# Fitting a minibinder to a Nocardioides EF-hand protein

The surface this binder covers is built from several helices and their neighboring loops, with methionines, valines, leucines and glycines lying beside runs of aspartate and glutamate. It belongs to an EF-hand domain-containing protein from Nocardioides, and the sequence here may be just one domain of it.

Target: MKRVLSAAALVLAGATLTACGGAPTDASESDFCDAMTSAGQSIVEQGEKDGDEKVDFGDAIDELESTGTPEGISDDAREGFESVLDAMKELDGKTVDEVNDESDDLDGDDEFGDYYLETCSGA

The minibinder has 74 residues and three helices.

Starting design: NEEEIEEKPLKIAKKVKRFLKRIYKIIKVFLRPFIKELNEEDDEEDDDDDDEVIIKALFLFVKKLNERKKKKKQ

In silico complex, binder last:
């Protein structure tokens, strides 16, 4: 057990609720980690489809939006969570052949990934 | 597809590899713990080989999913 949690994990700066994504900001860490695993599974399963079949990220999007992020997450990491959700929504309903890795970098994705790793590494 | 994951994790990883490369900016976040685990031995070399990293990370992710299902049985 670390003596001190990461200082970034304890910062509550920007307690302003953003209504842009609509996801909760008071999730338990356990629920958040479970949602990430389930969403990841749902996303990977779409890759088994044929190229002309439509990607369906609806379950993953719904799970992440209904669960949200914990209060201990930084503003930058929460921005990453929402950027990933927005990207999923943009690709949802396209065919496997139509989805492309041509978009701009997702703002905050590194910070969110670090938060996810630190928070869920034991999950 | 659960049976295929249990029996042939590498084959499943190859099948979905093309898809995950197309959505790498999204999926890398979900695979972050596994990508980090693969790089723990200090990958001072180039770690920009996305093809190998994503395949290995996916394999570990699928393995975790199989263990999770066996433990929780939801």
């Amino acid at each position: 057990m670390k003596r001190v949690l990461s200082a970034a994990a304890l910062v509550l700066a920007g307690a302003t609720l953003t209504a842009c994504g609509g996801a909760p900001t008071d999730a338990s860490e356990s629920d958040f980690c479970d949602a990430m695993t389930s969403a990841g599974q749902s996303i990977v399963e779409q890759g088994e489809k044929d190229g002309d079949e439509k990607v369906d990220f609806g379950d993953a999007i719904d799970e992440l939006e209904s669960t949200g992020t914990p209060e201990g997450i930084s503003d930058d990491a929460r921005e990453g969570f929402e950027s990933v959700l927005d990207a999923m929504k943009e690709l949802d309903g396209k065919t496997v052949d139509e989805v492309n890795d041509e978009s701009d970098d997702l703002d905050g994705d590194d910070e969110f990934g670090d938060y996810y790793l630190e928070t869920c590494s034991g999950a | 597809n659960e049976e295929e994951i249990e029996e042939k994790p590498l084959k499943i990883a190859k099948k979905v590899k093309r898809f995950l490369k197309r959505i790498y900016k999204i999926i890398k976040v979900f695979l972050r713990p596994f990508i980090k685990e693969l790089n723990e031995e200090d990958d001072e070399e180039d770690d920009d080989d996305d093809d190998e990293v994503i395949i290995k990370a996916l394999f570990l992710f699928v393995k975790k999913l199989n263990e999770r299902k066996k433990k929780k049985k939801q």

All structures and binding effects below come from computational prediction, not measurement. Each mutant is built on, and compared with, the best design so far, called the reference.

## 1. What does Lys28Arg/Lys73Asn do?

Prediction: The mutant scores about level with the starting design, which remains the reference.

On binder helix 2, Lys28 forms a salt bridge with target Asp109. Arginine's broader charged group also reaches Asp110, but binder Lys25 loses its hydrogen bond to the backbone of target Asp104, so gain and loss may cancel. Binder position 73 makes no steady contact either way.

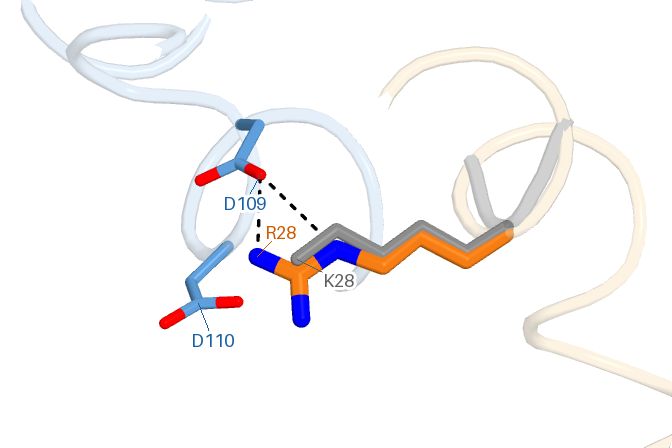
Lys28Arg beside target Asp109 and Asp110, with the old side chain in gray, the new one in orange and target residues in blue. These views use one predicted model apiece and draw its polar contacts as dashes; a bond that most other predictions lack is treated as absent in the text.

## 2. How does Pro9Ser/Leu20Met/Tyr24Arg fare?

Prediction: Predicted affinity increases, and all three substitutions enter the reference.

Where binder Tyr24 had no steady partner, arginine makes a backbone hydrogen bond to target Asp101, as binder Lys25 and Ile26 now do too. Met20 keeps leucine's contact with target Val44. Ser9 makes no contact, though removing proline may steady helix 1. No substitution can be credited alone, and the gain comes despite binder Lys28 losing its salt bridge.

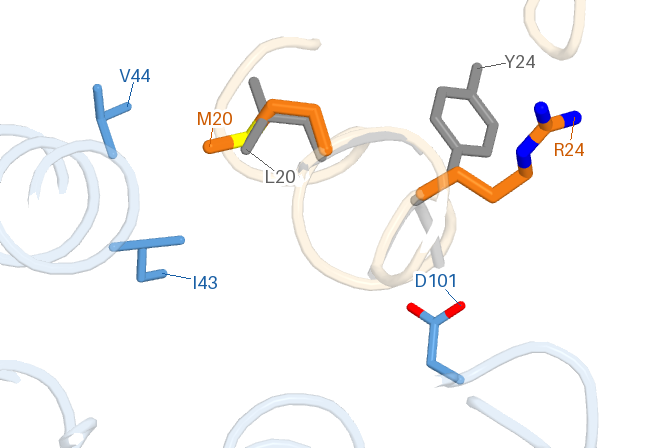
Leu20Met and Tyr24Arg with target Ile43, Val44 and Asp101.

## 3. What happens with Ile23Glu/Arg32Tyr/Leu65Glu?

Prediction: This mutant scores far below the reference and is dropped.

It has no reliable bound position, so only the old contacts offer clues. Binder Arg32 paired with target Asp110 and Asp114, a job neutral tyrosine cannot do. Ile23 and Leu65, which rested against target Val99 and Gln41 respectively, become negative charges that an acidic target may repel.

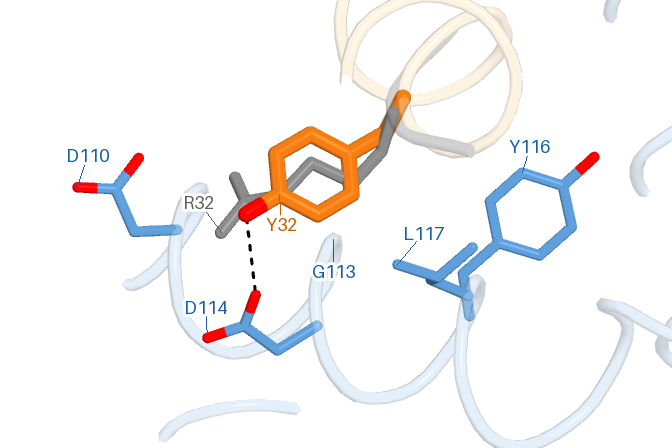
Arg32Tyr among target Asp110, Gly113 and Asp114.

## 4. Where does Val16Phe/Arg22Tyr/Ile26Val land?

Prediction: Predicted affinity decreases sharply, so the reference stands.

Binder Arg22 held a target loop at Asp97, Val99 and Asp101, whereas tyrosine sits by Ala87, Leu91, Glu102 and Asp104. The shorter Val26 keeps target Met88 but loses Ala87, and Phe16 trades target Glu48 for Val44. Binder Phe19 also parts from target Phe57 and Val99, suggesting that helix 1 seats less well.

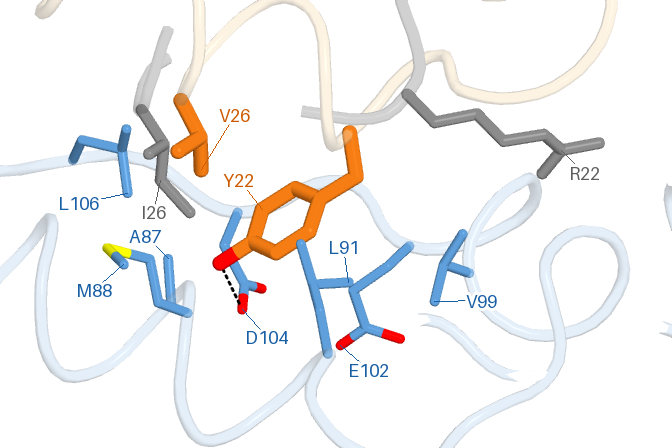
Arg22Tyr and Ile26Val near target Ala87, Met88, Leu91 and Asp104, with the old binder overlaid on the new pose.

## 5. What comes of Asp46Pro/Val62Ile?

Prediction: Predicted affinity is essentially unchanged, and neither substitution is kept.

On binder helix 3, isoleucine's extra carbon turns a glancing touch on target Val44 into proper packing. Meanwhile, binder Arg24 and Lys25 lose backbone hydrogen bonds to target Asp101 as other polar contacts form nearby, perhaps an even trade. Binder loop position 46 does not engage the target.

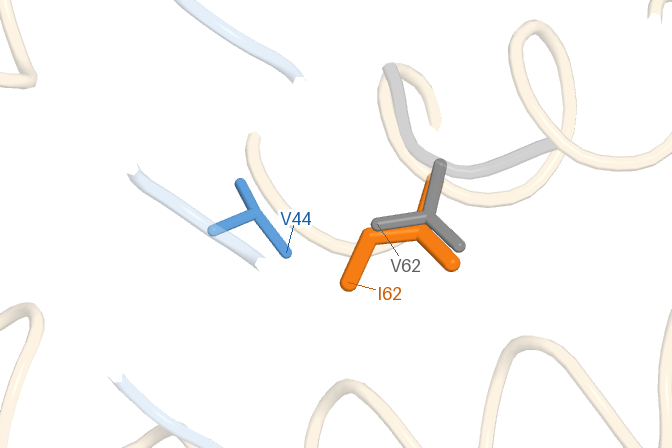
Val62Ile next to target Val44.

## 6. How does Phe19Ala/Ile26Thr/Arg68Asn compare?

Prediction: It scores far below the reference and is discarded.

On binder helix 1, the Phe19 ring lay among target Gln46, Gly47, Val55, Phe57 and Val99, of which alanine reaches only Gly47. Polar Thr26 merely grazes target Ala87 and Met88, and Asn68 gives up target Thr37. Lost hydrophobic packing is the likely cause, though each position's share is unknown.

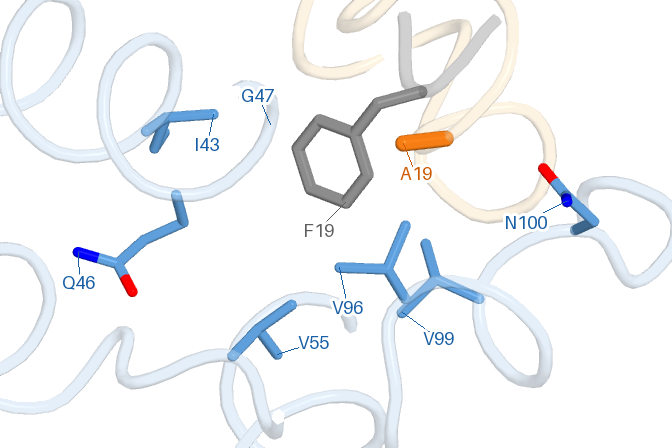
Phe19Ala with target Gln46, Gly47, Val55 and Val99.

## 7. What is the effect of Lys25Gly/Asp50Glu/Lys64Met?

Prediction: A large decrease in predicted affinity leaves the reference in place.

Binder Lys25 lay along target Asp101, Glu102 and Leu106, hydrogen bonding to that loop's backbone. Glycine hardly reaches the loop, and its flexibility may also loosen helix 2. Binder positions 50 and 64 have little or no contact before or after, making Lys25Gly the main suspect.

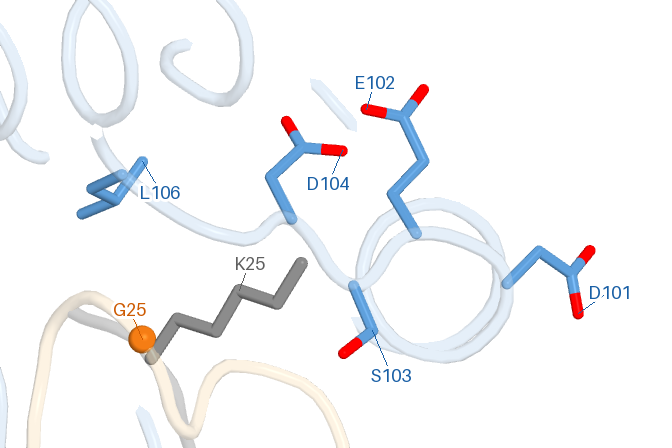
Lys25Gly beside target Asp101, Glu102, Asp104 and Leu106.

## 8. What follows from Lys15Tyr/Phe19Val/Arg32Gln?

Prediction: The mutant falls far below the reference and is set aside.

The binder shifts on the target. Val19 only brushes target Val96, abandoning the ring's contacts, while Tyr15 moves from target Glu48 to Gly47 and Val96. Neutral Gln32 still touches target Gly113 but forms no salt bridges. Both packing and charge pairing appear to suffer.

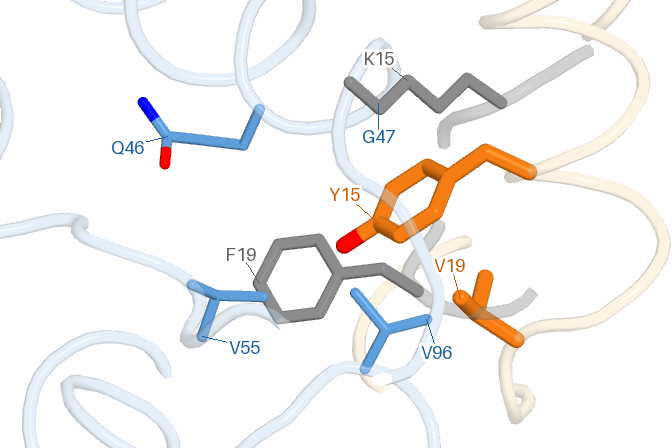
Phe19Val and Lys15Tyr near target Gln46, Gly47, Val55 and Val96, with the old binder overlaid on the new pose.

## 9. How does Phe30Val/Lys64Arg/Leu65Phe turn out?

Prediction: Predicted affinity decreases steeply, and nothing carries forward.

No dependable complex emerges. In the reference, Phe30 on binder helix 2 fills a pocket lined by target Met36, Ala39, Gly40, Ile43, Leu64 and Val84. Valine is probably too short to fill it, although the larger side chains at binder positions 64 and 65 could also interfere.

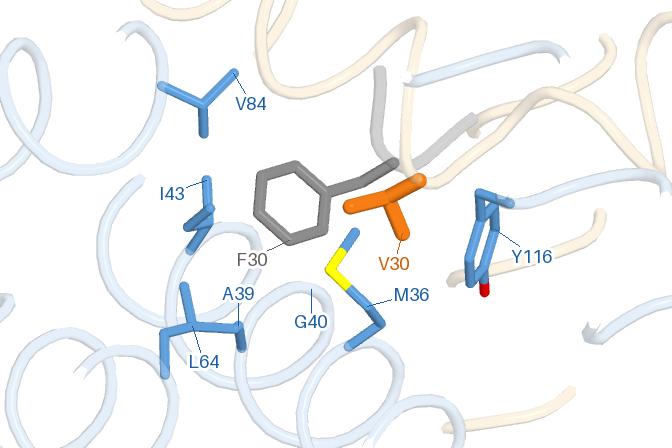
Phe30Val among target Met36, Ile43, Leu64 and Val84.

## 10. What does Phe19Leu/Phe30Tyr/Lys64Ala do?

Prediction: This combination scores far below the reference, which stays.

The binder cannot be placed with confidence. Leu19 is hydrophobic but lacks the flat ring that met target Val55 and Phe57, while Tyr30 would bring a hydroxyl into a largely nonpolar pocket. Either seems a likelier cause than trimming binder Lys64, which only skimmed target Thr37.

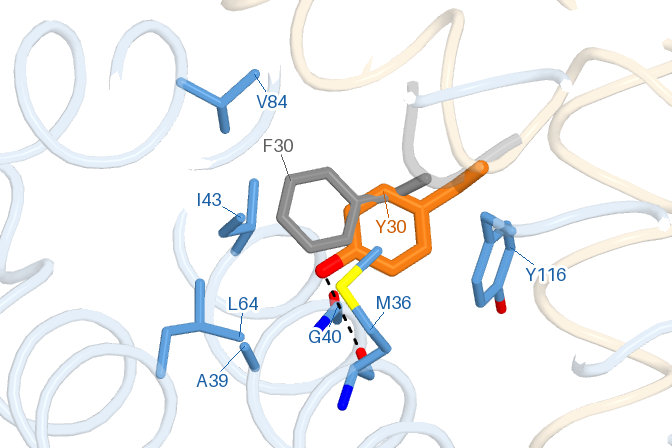
Phe30Tyr with target Met36, Ile43, Leu64 and Val84.

## 11. Where does Lys15Arg/Ile23Met/Phe30Leu land?

Prediction: Predicted affinity decreases greatly, and the mutant is dropped.

Binder Arg15 gains a salt bridge to target Asp50, and Met23 spreads across target Ile43, Phe57, Leu91 and Val99. Leu30, however, touches only Met36 in the target pocket. The new contacts apparently cannot make up for a poorly filled pocket and losses elsewhere, including binder Arg22's hydrogen bond to target Asp97.

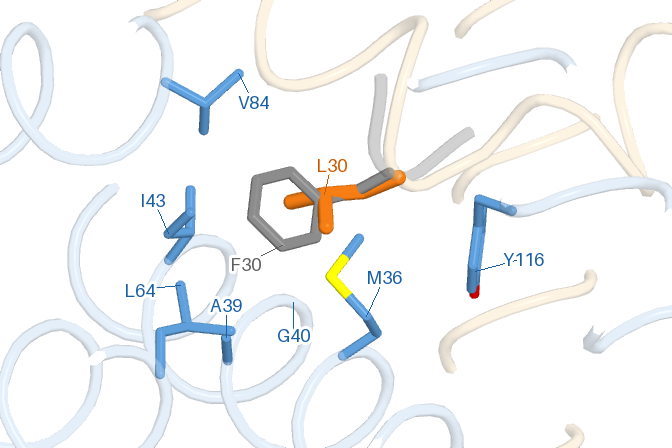
Phe30Leu beside target Met36, Ala39, Ile43 and Val84.

## 12. What happens with Lys15Gln/Ile27Met/Leu65Ser?

Prediction: The mutant scores below the reference and is not kept.

The contacts do not explain this well. Binder Gln15 still meets target Glu48, Ser65 still meets target Gln41, and Met27 loses only a faint touch on target Ile43. Removing a positive charge near Glu48 may play a part.

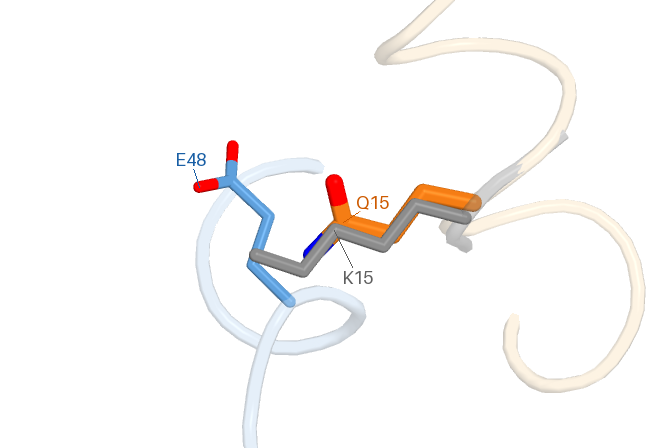
Lys15Gln next to target Glu48.

## 13. How does Ala13Val/Asp50Glu fare?

Prediction: The pair scores above the reference, and both substitutions carry forward.

Neither binder position, 13 in helix 1 or 50 in a loop, steadily touches the target. Elsewhere, binder Phe30 adds contact with target Met88, and Phe61 with target Gln41. A subtle change in seating could be responsible, but the contacts do not show how it arises.

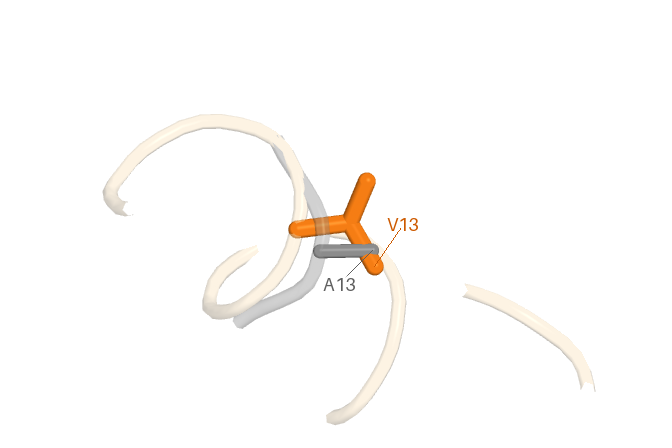
Ala13Val, with no target residue near enough to draw.

## 14. What comes of Phe19Tyr/Ile23Arg?

Prediction: Predicted affinity decreases by a wide margin, so the reference holds.

There is no trustworthy bound structure to inspect. Both substitutions add polarity in greasy surroundings: a hydroxyl on the ring that contacted target Val55, Phe57 and Val99, and a charge where binder Ile23 lightly touched target Ile43 and Leu91. Burying either group may be costly.

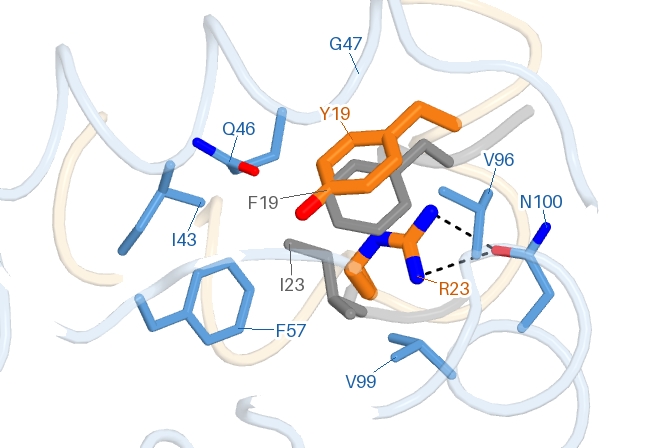
Phe19Tyr and Ile23Arg with target Ile43, Phe57, Val96 and Val99.

## 15. What is the effect of Lys28Arg/Glu44Arg/Lys72Ala?

Prediction: Predicted affinity increases, making this mutant the reference.

Binder Lys28 had no steady partner, whereas arginine bridges to target Asp109 and Asp110. Binder Arg32 gives up Asp110 and gains packing against target Leu117. Binder positions 44 and 72 make no contact, though Glu44Arg may ease long-range repulsion from the acidic target. Lys28Arg brought no gain in mutant 1, where lysine already had a salt bridge, so the background or the accompanying substitutions probably matter.

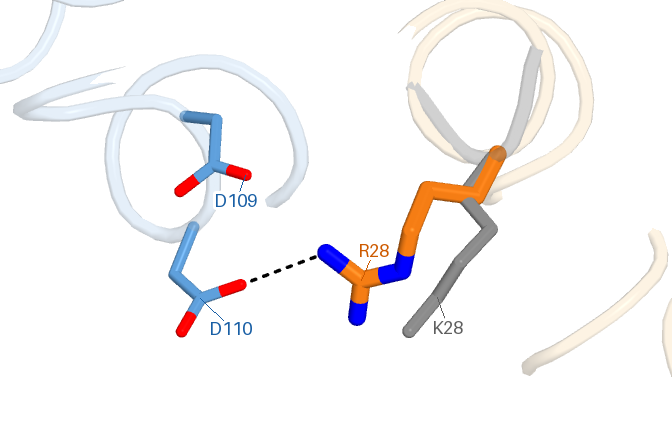
Lys28Arg with target Asp109 and Asp110.

## 16. How does Ile12Thr/Phe19Ile/Leu65Tyr compare?

Prediction: It scores far below the reference and is discarded.

Binder Ile19 touches target Gly47, Val96 and Val99 but misses Gln46, Val55 and Phe57, suggesting that hydrophobicity without the ring's reach is insufficient. Binder Arg18 also loses its salt bridge to target Asp97. Tyr65 adds a hydrogen bond to target Glu45, while Thr12 stays at the interface's fringe.

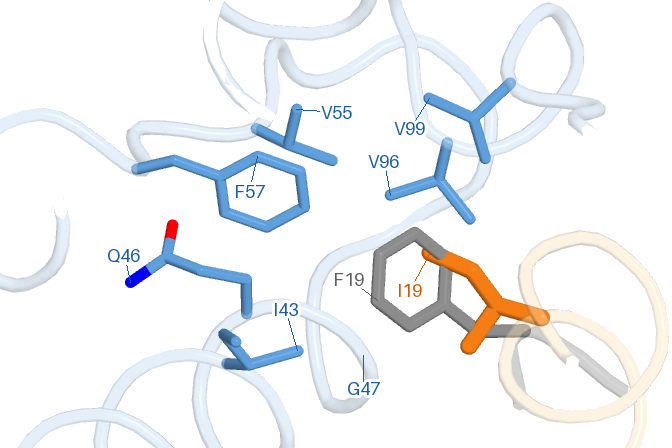
Phe19Ile among target Gly47, Val55, Phe57 and Val99.

## 17. What follows from Arg24Trp/Phe30Tyr/Lys64Tyr?

Prediction: Predicted affinity decreases sharply, leaving the reference unchanged.

Binder Tyr30 hydrogen bonds to the backbone of target Met36 and Gly40 and leans on Tyr116, but loses Ile43, Leu64, Val84 and Met88. Satisfying the hydroxyl may draw the ring out of the pocket. Trp24 and Tyr64 have little or no target contact, though their bulk could act indirectly.

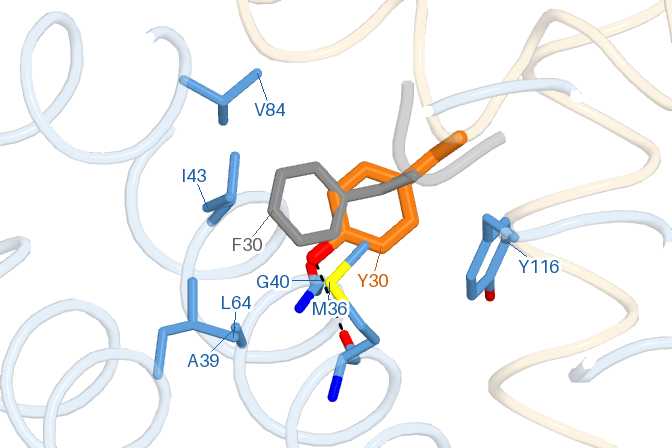
Phe30Tyr beside target Met36, Gly40 and Tyr116.

## 18. How does Asp42Ala/Asp48Met turn out?

Prediction: The mutant scores roughly even with the reference and is not adopted.

Both positions sit in the binder's acidic loop, without steady target contact before or after. Removing negative charge here does not seem enough to matter.

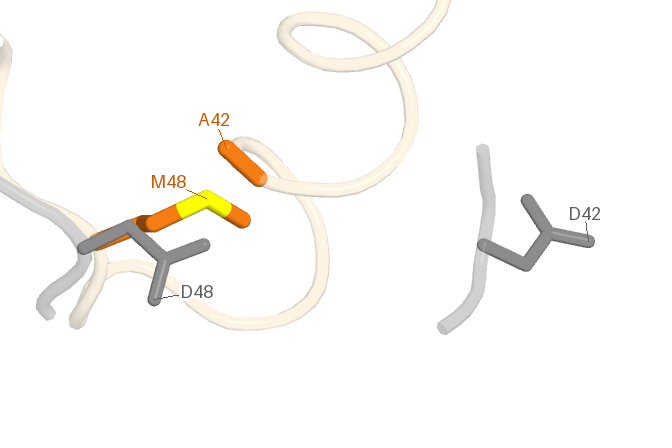
Asp42Ala and Asp48Met, with the old binder overlaid on the new pose and no target residue near enough to draw.

## What this target wants from a binder

The best design overall is mutant 15, whose predicted affinity is far above the starting design's. It carries Pro9Ser/Ala13Val/Leu20Met/Tyr24Arg/Lys28Arg/Glu44Arg/Asp50Glu/Lys72Ala.

Final design: NEEEIEEKSLKIVKKVKRFMKRIRKIIRVFLRPFIKELNEEDDREDDDDEDEVIIKALFLFVKKLNERKKKAKQ

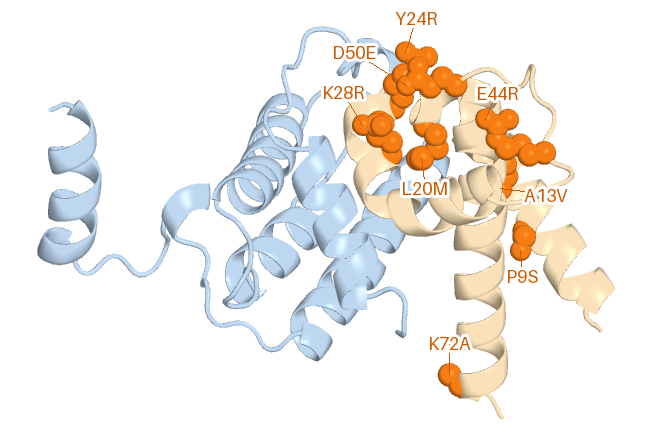
The final complex, with the target in pale blue, the binder in pale orange and side chains that differ from the start as orange spheres.

The predictions favor phenylalanine at binder positions 19 and 30. Phe19 reaches target Val55, Phe57 and Val99, while Phe30 fills the pocket around target Met36, Ile43, Leu64, Val84 and Met88. Every mutant replacing either ring scores far lower, a consistent pattern even though each carries other substitutions. Binder Met20, Ile26, Val29, Pro33 and Phe61 extend this nonpolar face.

Around it, the predictions favor long, positively charged side chains. Binder Arg22 and Lys25 hydrogen bond to the target backbone from Asp97 to Asp104, while Arg18 pairs with target Asp97, Arg28 with Asp109 and Asp110, and Arg32 with Asp114. Positions outside the interface are more forgiving, and changes there can raise predicted affinity.

The predictions argue against smaller side chains or tyrosine at binder positions 19 and 30 and, more tentatively, against a charge at 23, a shorter side chain at 26, or loss of the basic residues at 22, 25 and 32. They favor keeping both rings seated before adding contacts at the rim.